# Designing a minibinder for an Asgard NusA

How can one small protein satisfy a surface where oily side chains, polar amides and charges lie side by side? The binder must cover the nonpolar patches while offering partners to the polar groups it buries. The target here is the probable transcription termination protein NusA from the Asgard group, possibly a single domain of it. All structures and outcomes below are computed, and none is measured.

Target sequence: MGDNKMPAVKLSQTEMQYITIFQGIVNVTINDCIVDDEENKVVFVVSEGQAGLAIGKRGININKLKEMIAKDVEIIEHSSDPAKFIRNCFLPIIIKNITFVDRSSGKAATVEVDNKDKGRAIGRNGKNINKVKNLVLRQFDILDVMIKQ

Starting binder, 92 residues: MSEEERRRFLRNILRIELPNARAIIEGGTPREVARFVRLLAYQAALLENGIGPFDLGVEVDEEAFERFEERLAREVARDPRGIERVLEELAR

Modelled complex:
């Protein structure tokens, strides 16, 4: 019943609606959008170099969006380089190293952070690492993202 | 949606999506092309149904939307410049 073991790579109507609203506020290119109902948050992947425009001076654009959709908003910059995109997903946590490994099921990324940052990189109940996995899978053929022990 | 609101919505779509169409034509990956086509088809469906860009919770008919998506996908496969023609038709 549905392919819920395989990542869904198509934008939903809800995701497209949020993209359309944001683009109505400010002239930015939105590469992806995911909704986190548990955190009442929407994550937007904006075109490289456009995060400042998306946020606006003193947050005017992002705050208007938050008001219109009644949800928190996170902005991540897109990159066509998978390593750069993964680094952007983890900001403000600094990534020390990223290694790509070919597995039988597909490519995976192993991410190294300072020990003090491992908890935040994973997030409570794995929420942050799962968000990153989802974003990366939707943009690239990278099926897993792991924090190096 | 008023005619003025429709024109503003279409103008905004064109301002954003025509440059994106050119980028997709010049070097988009299959994944990037598919995502662009789907978003554009959705926005076209909103215009066709008189749904404004800020009308939260209003969904387009799934079958009609998928028909727009399929048509646009065929136009892009045949000639990526077909995107401009579809957008110009919506402007009328």
């Amino acid at each position: 019943m549905g392919d819920n073991k395989m990542p869904a790579v198509k934008l939903s109507q809800t995701e497209m609606q949020y993209i359309t609203i944001f683009q109505g506020i400010v002239n930015v290119t939105i590469n992806d959008c995911i909704v986190d109902d548990e955190e009442n948050k929407v994550v937007f992947v904006v075109s490289e170099g456009q995060a400042g425009l998306a946020i606006g001076k003193r947050g005017i654009n992002i705050n208007k969006l938050k008001e219109m959709i009644a949800k928190d908003v996170e902005i991540i910059e897109h990159s066509s380089d998978p390593a750069k995109f993964i680094r952007n997903c983890f900001l403000p946590i600094i990534i020390k190293n990223i290694t790509f490994v070919d597995r039988s099921s597909g490519k995976a990324a192993t991410v190294e952070v300072d020990n003090k940052d491992k908890g935040r990189a994973i997030g409570r109940n794995g929420k942050n690492i799962n968000k990153v996995k989802n974003l990366v899978l939707r943009q690239f053929d990278i099926l897993d993202v792991m924090i190096k022990q | 949606m008023s005619e003025e609101e429709r024109r503003r919505f279409l103008r905004n779509i064109l301002r954003i999506e025509l440059p994106n169409a050119r980028a997709i034509i010049e070097g988009g990956t299959p994944r990037e092309v598919a995502r662009f086509v789907r978003l554009l088809a959705y926005q076209a469906a909103l215009l066709e149904n008189g749904i404004g860009p800020f009308d939260l919770g209003v969904e387009v008919d799934e079958e009609a939307f998928e028909r727009f998506e399929e048509r646009l996908a065929r136009e892009v496969a045949r000639d990526p410049r077909g995107i401009e023609r579809v957008l110009e038709e919506l402007a009328r």

Each trial mutates the parent sequence, meaning the best binder so far. Target residues are marked as such, and all others belong to the binder. Because mutations come in groups, explanations are inferences.

## Trial 1: F9W, R31Q, E32P, L39M

Problem. F9 rests on target T20, and L39 on target M16 and I19. R31 forms a salt bridge with target D141, while E32 grazes target H78. Do these mutations compromise recognition?

Solution. Yes, predicted recognition suffers. W9 and M39 keep their predecessors' packing, but Q31 loses the salt bridge and P32 has no steady contact. The missing charge may matter, as may a proline in helix 2.

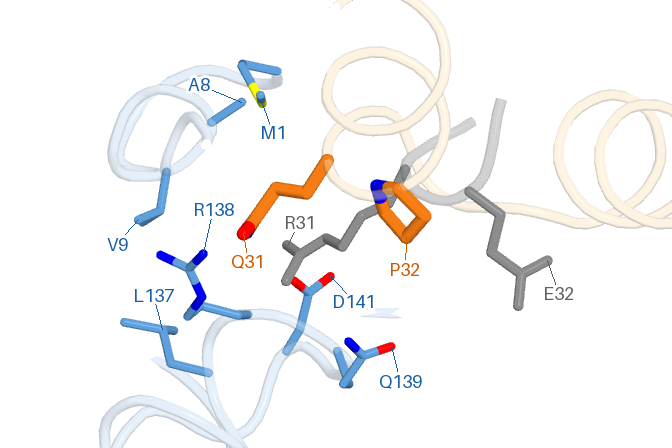
R31Q and E32P near target L137, R138 and D141, with old side chains gray, new ones orange and target residues blue. Throughout, dashed lines are the polar contacts of just the one model drawn; the text counts only contacts that most of the models share.

## Trial 2: F9S, N12T, L39M, Y42N

Problem. F9 and L39 cover target T20, M16 and I19, and N12 hydrogen-bonds to the backbone of target Q23. Y42 lies across target Q13, M16 and Q17. Do the replacements improve complementarity?

Solution. No, predicted binding is far worse, and the binder cannot be placed reliably. Trading aromatic rings for small polar groups probably removes too much packing surface.

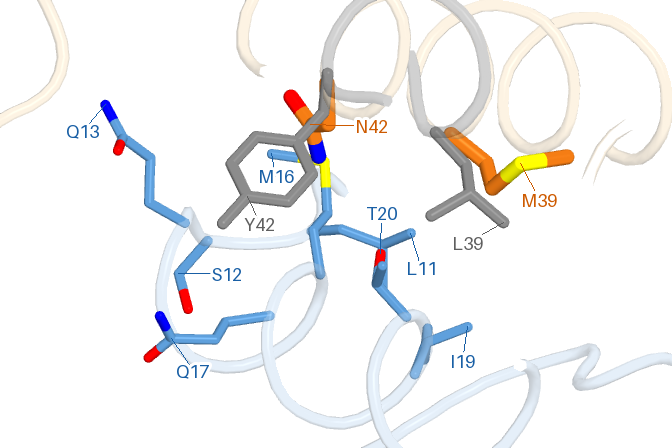
Y42N and L39M, laid onto the parent's pose, near target Q13, M16, Q17 and I19.

## Trial 3: E17K, L39Y, F54L

Problem. E17 brushes target Q23, L39 meets target M16 and I19, and F54 covers target I21, G24 and M68. Would this variant bind better or worse?

Solution. Worse, by prediction. K17 packs against target Q23 and Y39 reaches target T20, but L54 misses target G24. Helix 1 also loses contacts, perhaps displaced by the bulkier tyrosine.

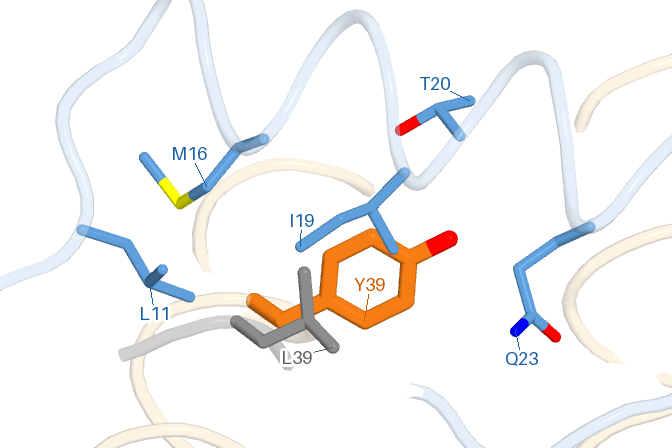
L39Y beside target M16, I19 and T20.

## Trial 4: R15N, E17D, R31Q, R35Y

Problem. R15 touches target N27, and E17 skims target Q23. R31 and R35 pair with target D141 and D32, respectively. Do these mutations compromise recognition?

Solution. No, predicted recognition is about the same, and the parent sequence stays. The salt bridges go and N15 loses touch, but Y35 packs on target V9 and L11 and bonds to the backbone of target I30, N31 and D32. These contacts may offset the losses.

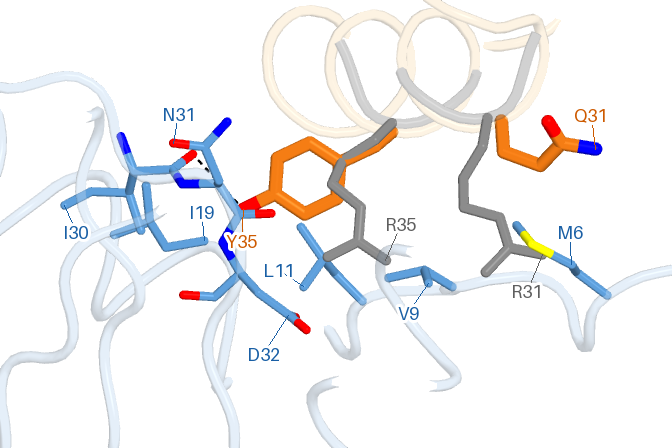
R35Y and R31Q near target M6, V9, L11 and D32.

## Trial 5: L39I, Y42H, V60A, E62D

Problem. L39 and Y42 share target M16, while E62 and the V60 backbone hydrogen-bond to target Q13. Do these modest changes improve complementarity?

Solution. No, predicted binding worsens greatly. I39 trades target M16 for target L11, but H42, A60 and D62 keep the old partners. The contacts do not explain so large a drop.

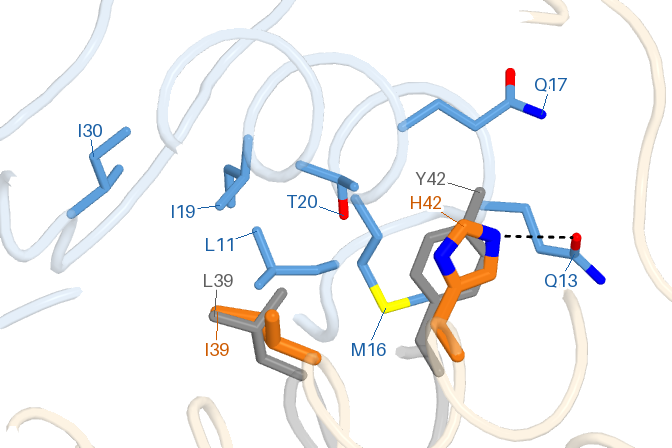
Y42H and L39I near target L11, Q13, M16 and I19.

## Trial 6: I16R, N20K, E59K

Problem. I16 packs on target Q23 and N27, N20 hydrogen-bonds to target T29, and E59 leans on target Q13. Would this variant bind better or worse?

Solution. It is predicted to bind better and becomes the parent sequence. R16 bonds to the backbone of target Q23. K20 bonds to target N27 and T29 and the backbone of target V28, while K59 still touches target Q13. Long hydrogen-bond donors seem to suit the exposed oxygens in and around this target loop.

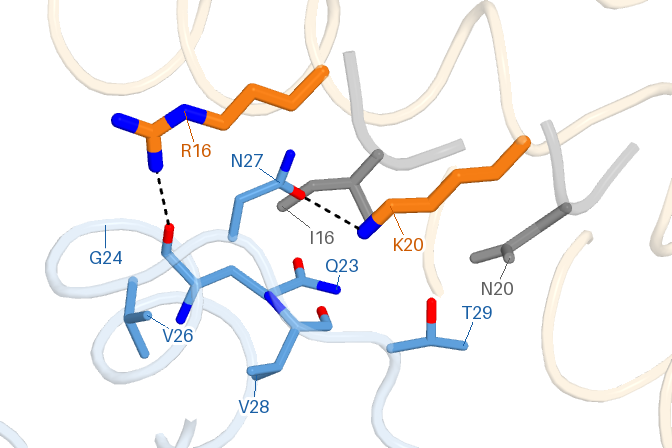
I16R and N20K beside target Q23, N27, V28 and T29.

## Trial 7: L39Y, E62M, F65M

Problem. L39 and F65 both pack on target M16, and E62 hydrogen-bonds to target Q13. Do the replacements compromise recognition?

Solution. Yes, severely in the prediction. Y39 keeps only target I19, M65 scarcely reaches target M16, and M62 touches target Q13 without bonding. Looser packing around the target methionine is a plausible cause.

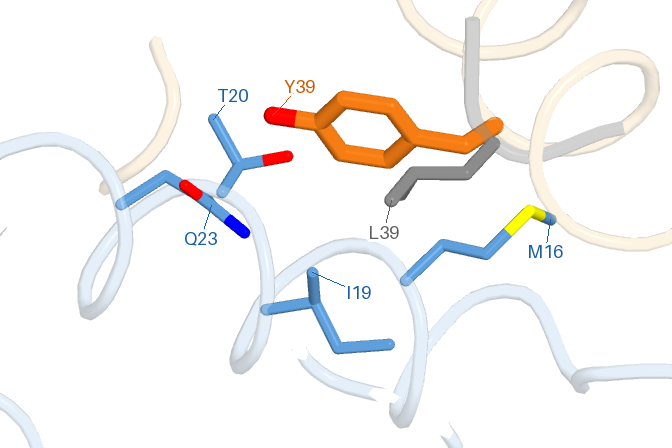
L39Y near target M16 and I19.

## Trial 8: R16K, P53G, L56M

Problem. R16 bonds to the backbone of target Q23. The P53 backbone bonds to target Q17, on which L56 packs. Do these mutations improve complementarity?

Solution. No, predicted binding worsens. M56 adds target Y18, but K16 loses its hydrogen bond, and the backbones of G53 and G57 release target Q17. Glycine may leave the binder's loop too flexible.

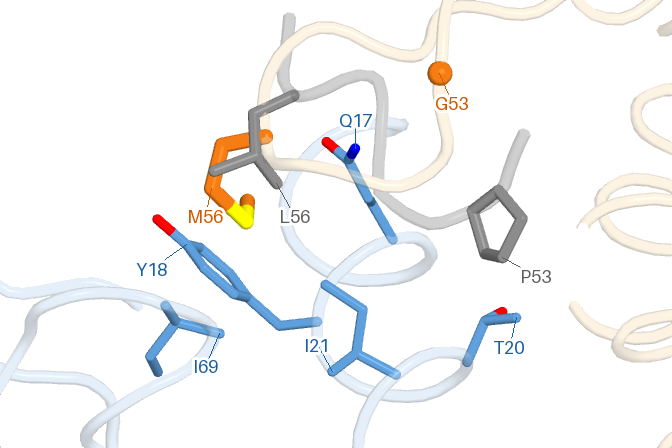
L56M and P53G near target Q17 and Y18.

## Trial 9: K20A, Y42R, V60A

Problem. K20 bonds along target N27, V28 and T29, Y42 spans target Q13, M16 and Q17, and the V60 backbone holds target Q13. Would this variant bind better or worse?

Solution. Far worse, by prediction, and the binder shifts. A60 keeps its bond, but A20 cannot replace lysine's. R42 turns to the backbone of target L11, leaving target Q13 and Q17. Both losses probably contribute.

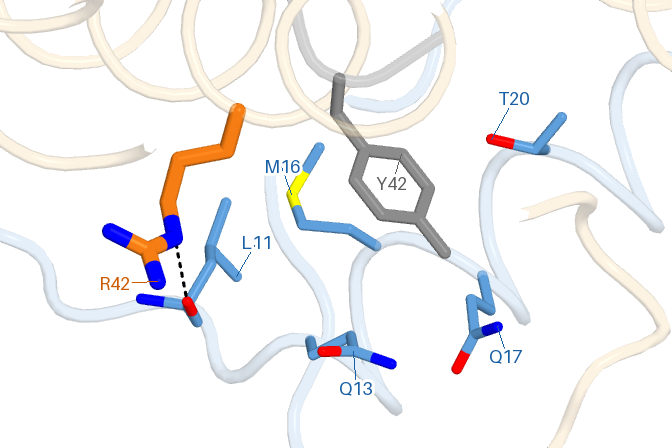
Y42R among target L11, Q13, M16 and Q17.

## Trial 10: R31E, R38Y, Y42M, L46I

Problem. R31 pairs with target D141, and R38 bonds to the backbone of target L11, close to the like charge of target K10. Y42 covers target M16, and L46 grazes target T20. Do these mutations compromise recognition?

Solution. Yes, predicted recognition falls sharply, with no dependable pose. E31 would face another acid, and helix 2 gives up both R38 and the Y42 ring, so several causes are possible.

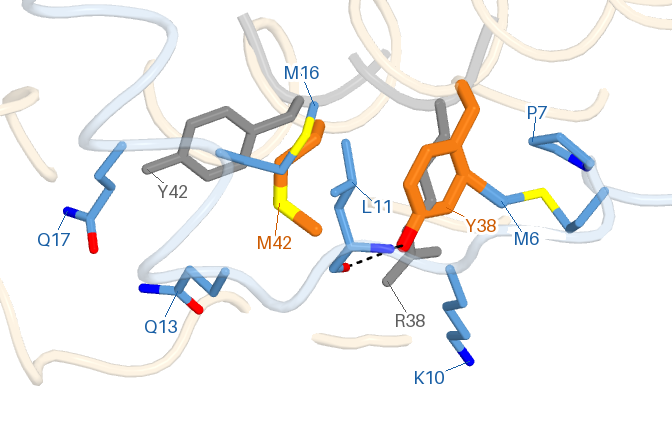
R38Y and Y42M near target K10, L11 and M16.

## Trial 11: R38Y, L39F, Y42H

Problem. R38, L39 and Y42 all pack around target M16. Do the new rings improve complementarity?

Solution. No, predicted binding is much worse, and no trustworthy arrangement emerges. The rings may crowd this patch, and removing the like charge beside target K10 brings no rescue.

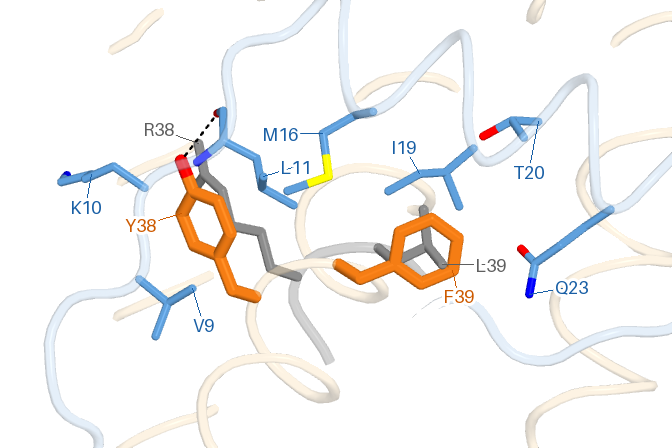
R38Y and L39F near target K10, M16 and I19.

## Trial 12: N12L, E17N, G52N, F68I

Problem. In the parent sequence, N12 and F68 make no steady target contact. E17 skims target Q23, N27 and V28, and G52 brushes target Q17. Would this variant bind better or worse?

Solution. Better, by prediction, so it becomes the parent sequence. N17 hydrogen-bonds to target Q23, a natural pairing of amides. N52 still only brushes the target, and L12 and I68 stay clear. The new bond may help, though effects on the binder's fold could too.

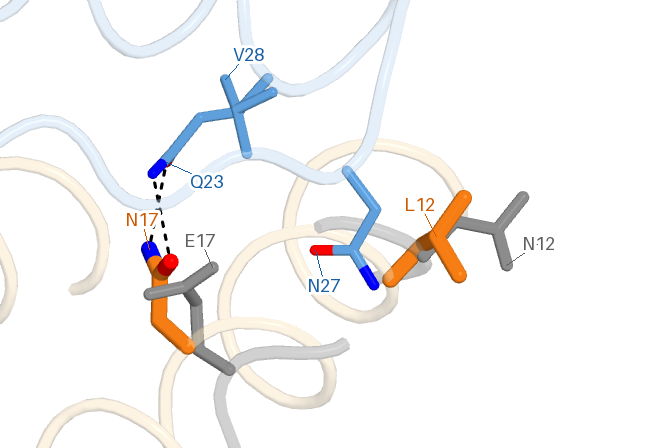
E17N and N12L, with target Q23, N27 and V28.

## Trial 13: N17L, N52L, L56Y

Problem. N17 bonds to target Q23, N52 grazes target Q17, and L56 packs on target I69. Do these mutations compromise recognition?

Solution. Yes, predicted recognition drops steeply. L17 has no side-chain group to make the bond, L52 loses touch, and Y56 only skims its surroundings. Tyrosine may be too large to settle where leucine sits.

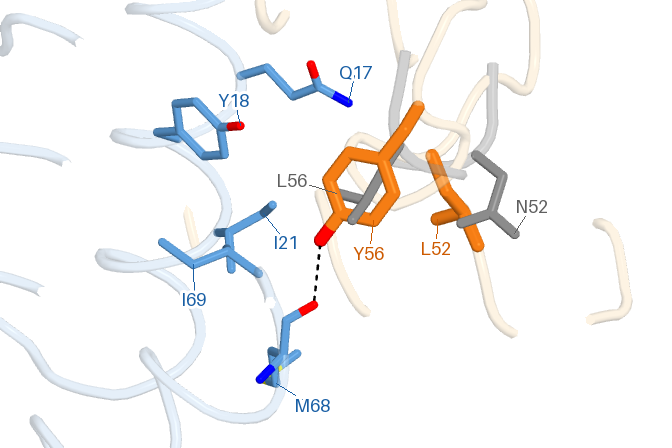
L56Y and N52L near target Q17, Y18 and I69.

## Trial 14: L10Y, R31Q, F54N

Problem. L10 brushes target T20, R31 pairs with target D141, and F54 covers target I21 and M68. Do the replacements improve complementarity?

Solution. No, predicted binding worsens. Y10 makes no steady contact, Q31 loses the salt bridge, and N54 hardly reaches target M68. A small amide is probably poor cover for that oily patch.

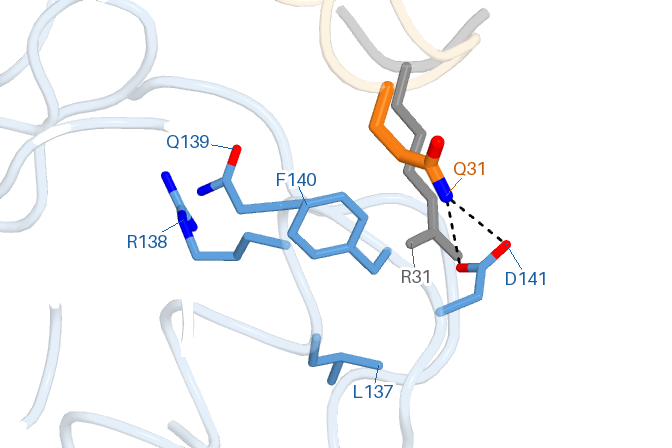
R31Q beside target R138, Q139, F140 and D141.

## Trial 15: I13Y, R16L, L46Y, F65M

Problem. I13 packs on target T20 and Q23, and R16 bonds to the latter's backbone. L46 skims target T20, and F65 meets target M16. Would this variant bind better or worse?

Solution. Far worse, by prediction. Y13 bonds to target Q23 and M65 keeps its contact, but L16 and Y46 have no steady partners, and N17 loses its bond. Disruption of helix 1's polar network is a likely contributor.

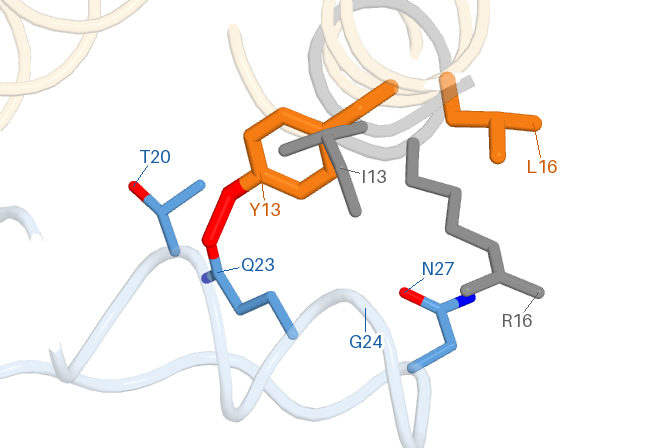
I13Y and R16L near target T20, Q23 and N27.

## Trial 16: R35Y, Y42H, P53Q

Problem. R35 pairs with target D32, Y42 spans target Q13, M16 and Q17, and the P53 backbone bonds to target Q17. Do these mutations compromise recognition?

Solution. Yes, predicted recognition declines. H42 gains a bond to target Q13, but Y35 gives up the salt bridge and Q53 loses the backbone bond. Since R35Y is tolerated in trial 4, on a different parent, the other mutations may matter more.

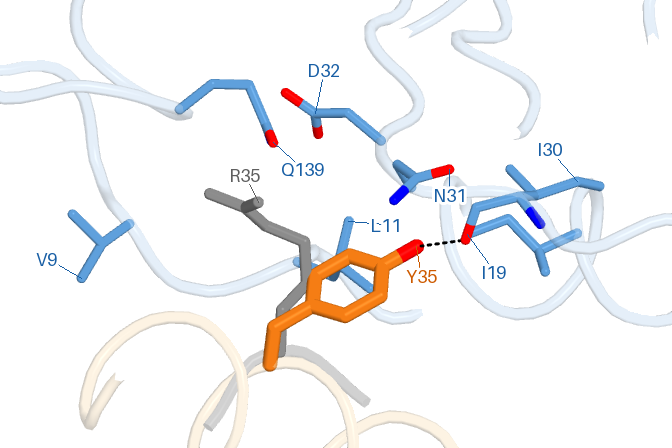
R35Y near target L11, I30, N31 and D32.

## The resulting design

The best design comes from trial 12 and carries N12L, I16R, E17N, N20K, G52N, E59K and F68I. It is predicted to bind better than the start, with a confidently modelled interface.

Final sequence: MSEEERRRFLRLILRRNLPKARAIIEGGTPREVARFVRLLAYQAALLENGINPFDLGVKVDEEAFERIEERLAREVARDPRGIERVLEELAR

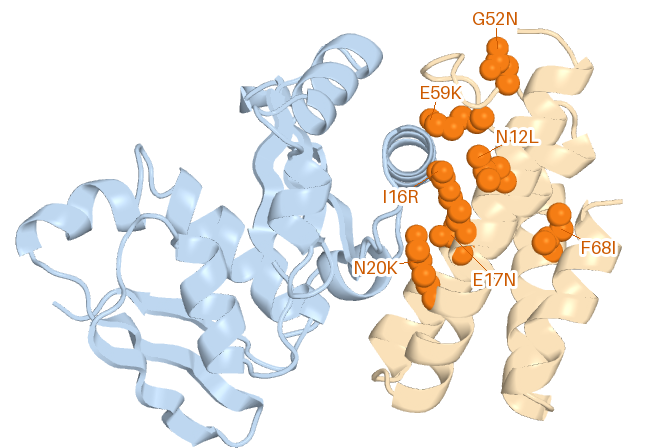
The final complex, with the target pale blue, the binder pale orange and the mutated side chains as orange spheres.

## What this target wants

The predictions favor a close nonpolar fit around target M16 and I19, supplied by L39, Y42 and F65, with F54 and L56 covering target I21, M68 and I69. Every variant that changes one of these binder residues fares worse, though always alongside other mutations.

Around that core, they favor hydrogen bonds: long donors at binder positions 16 and 20 for target Q23 through T29, and the amides N17 and Q43 for target Q23. The backbone of the binder's loop holds target Q17 and, with E62, target Q13. R38 bonds to the backbone of target L11, while R31 and R35 pair with target D141 and D32, although those salt bridges appear replaceable in one combination.

The predictions argue against rings at positions 38 and 39, replacing the aromatics at 42, 54 and 65, giving up P53, and putting nonpolar side chains at 16, 17 or 20.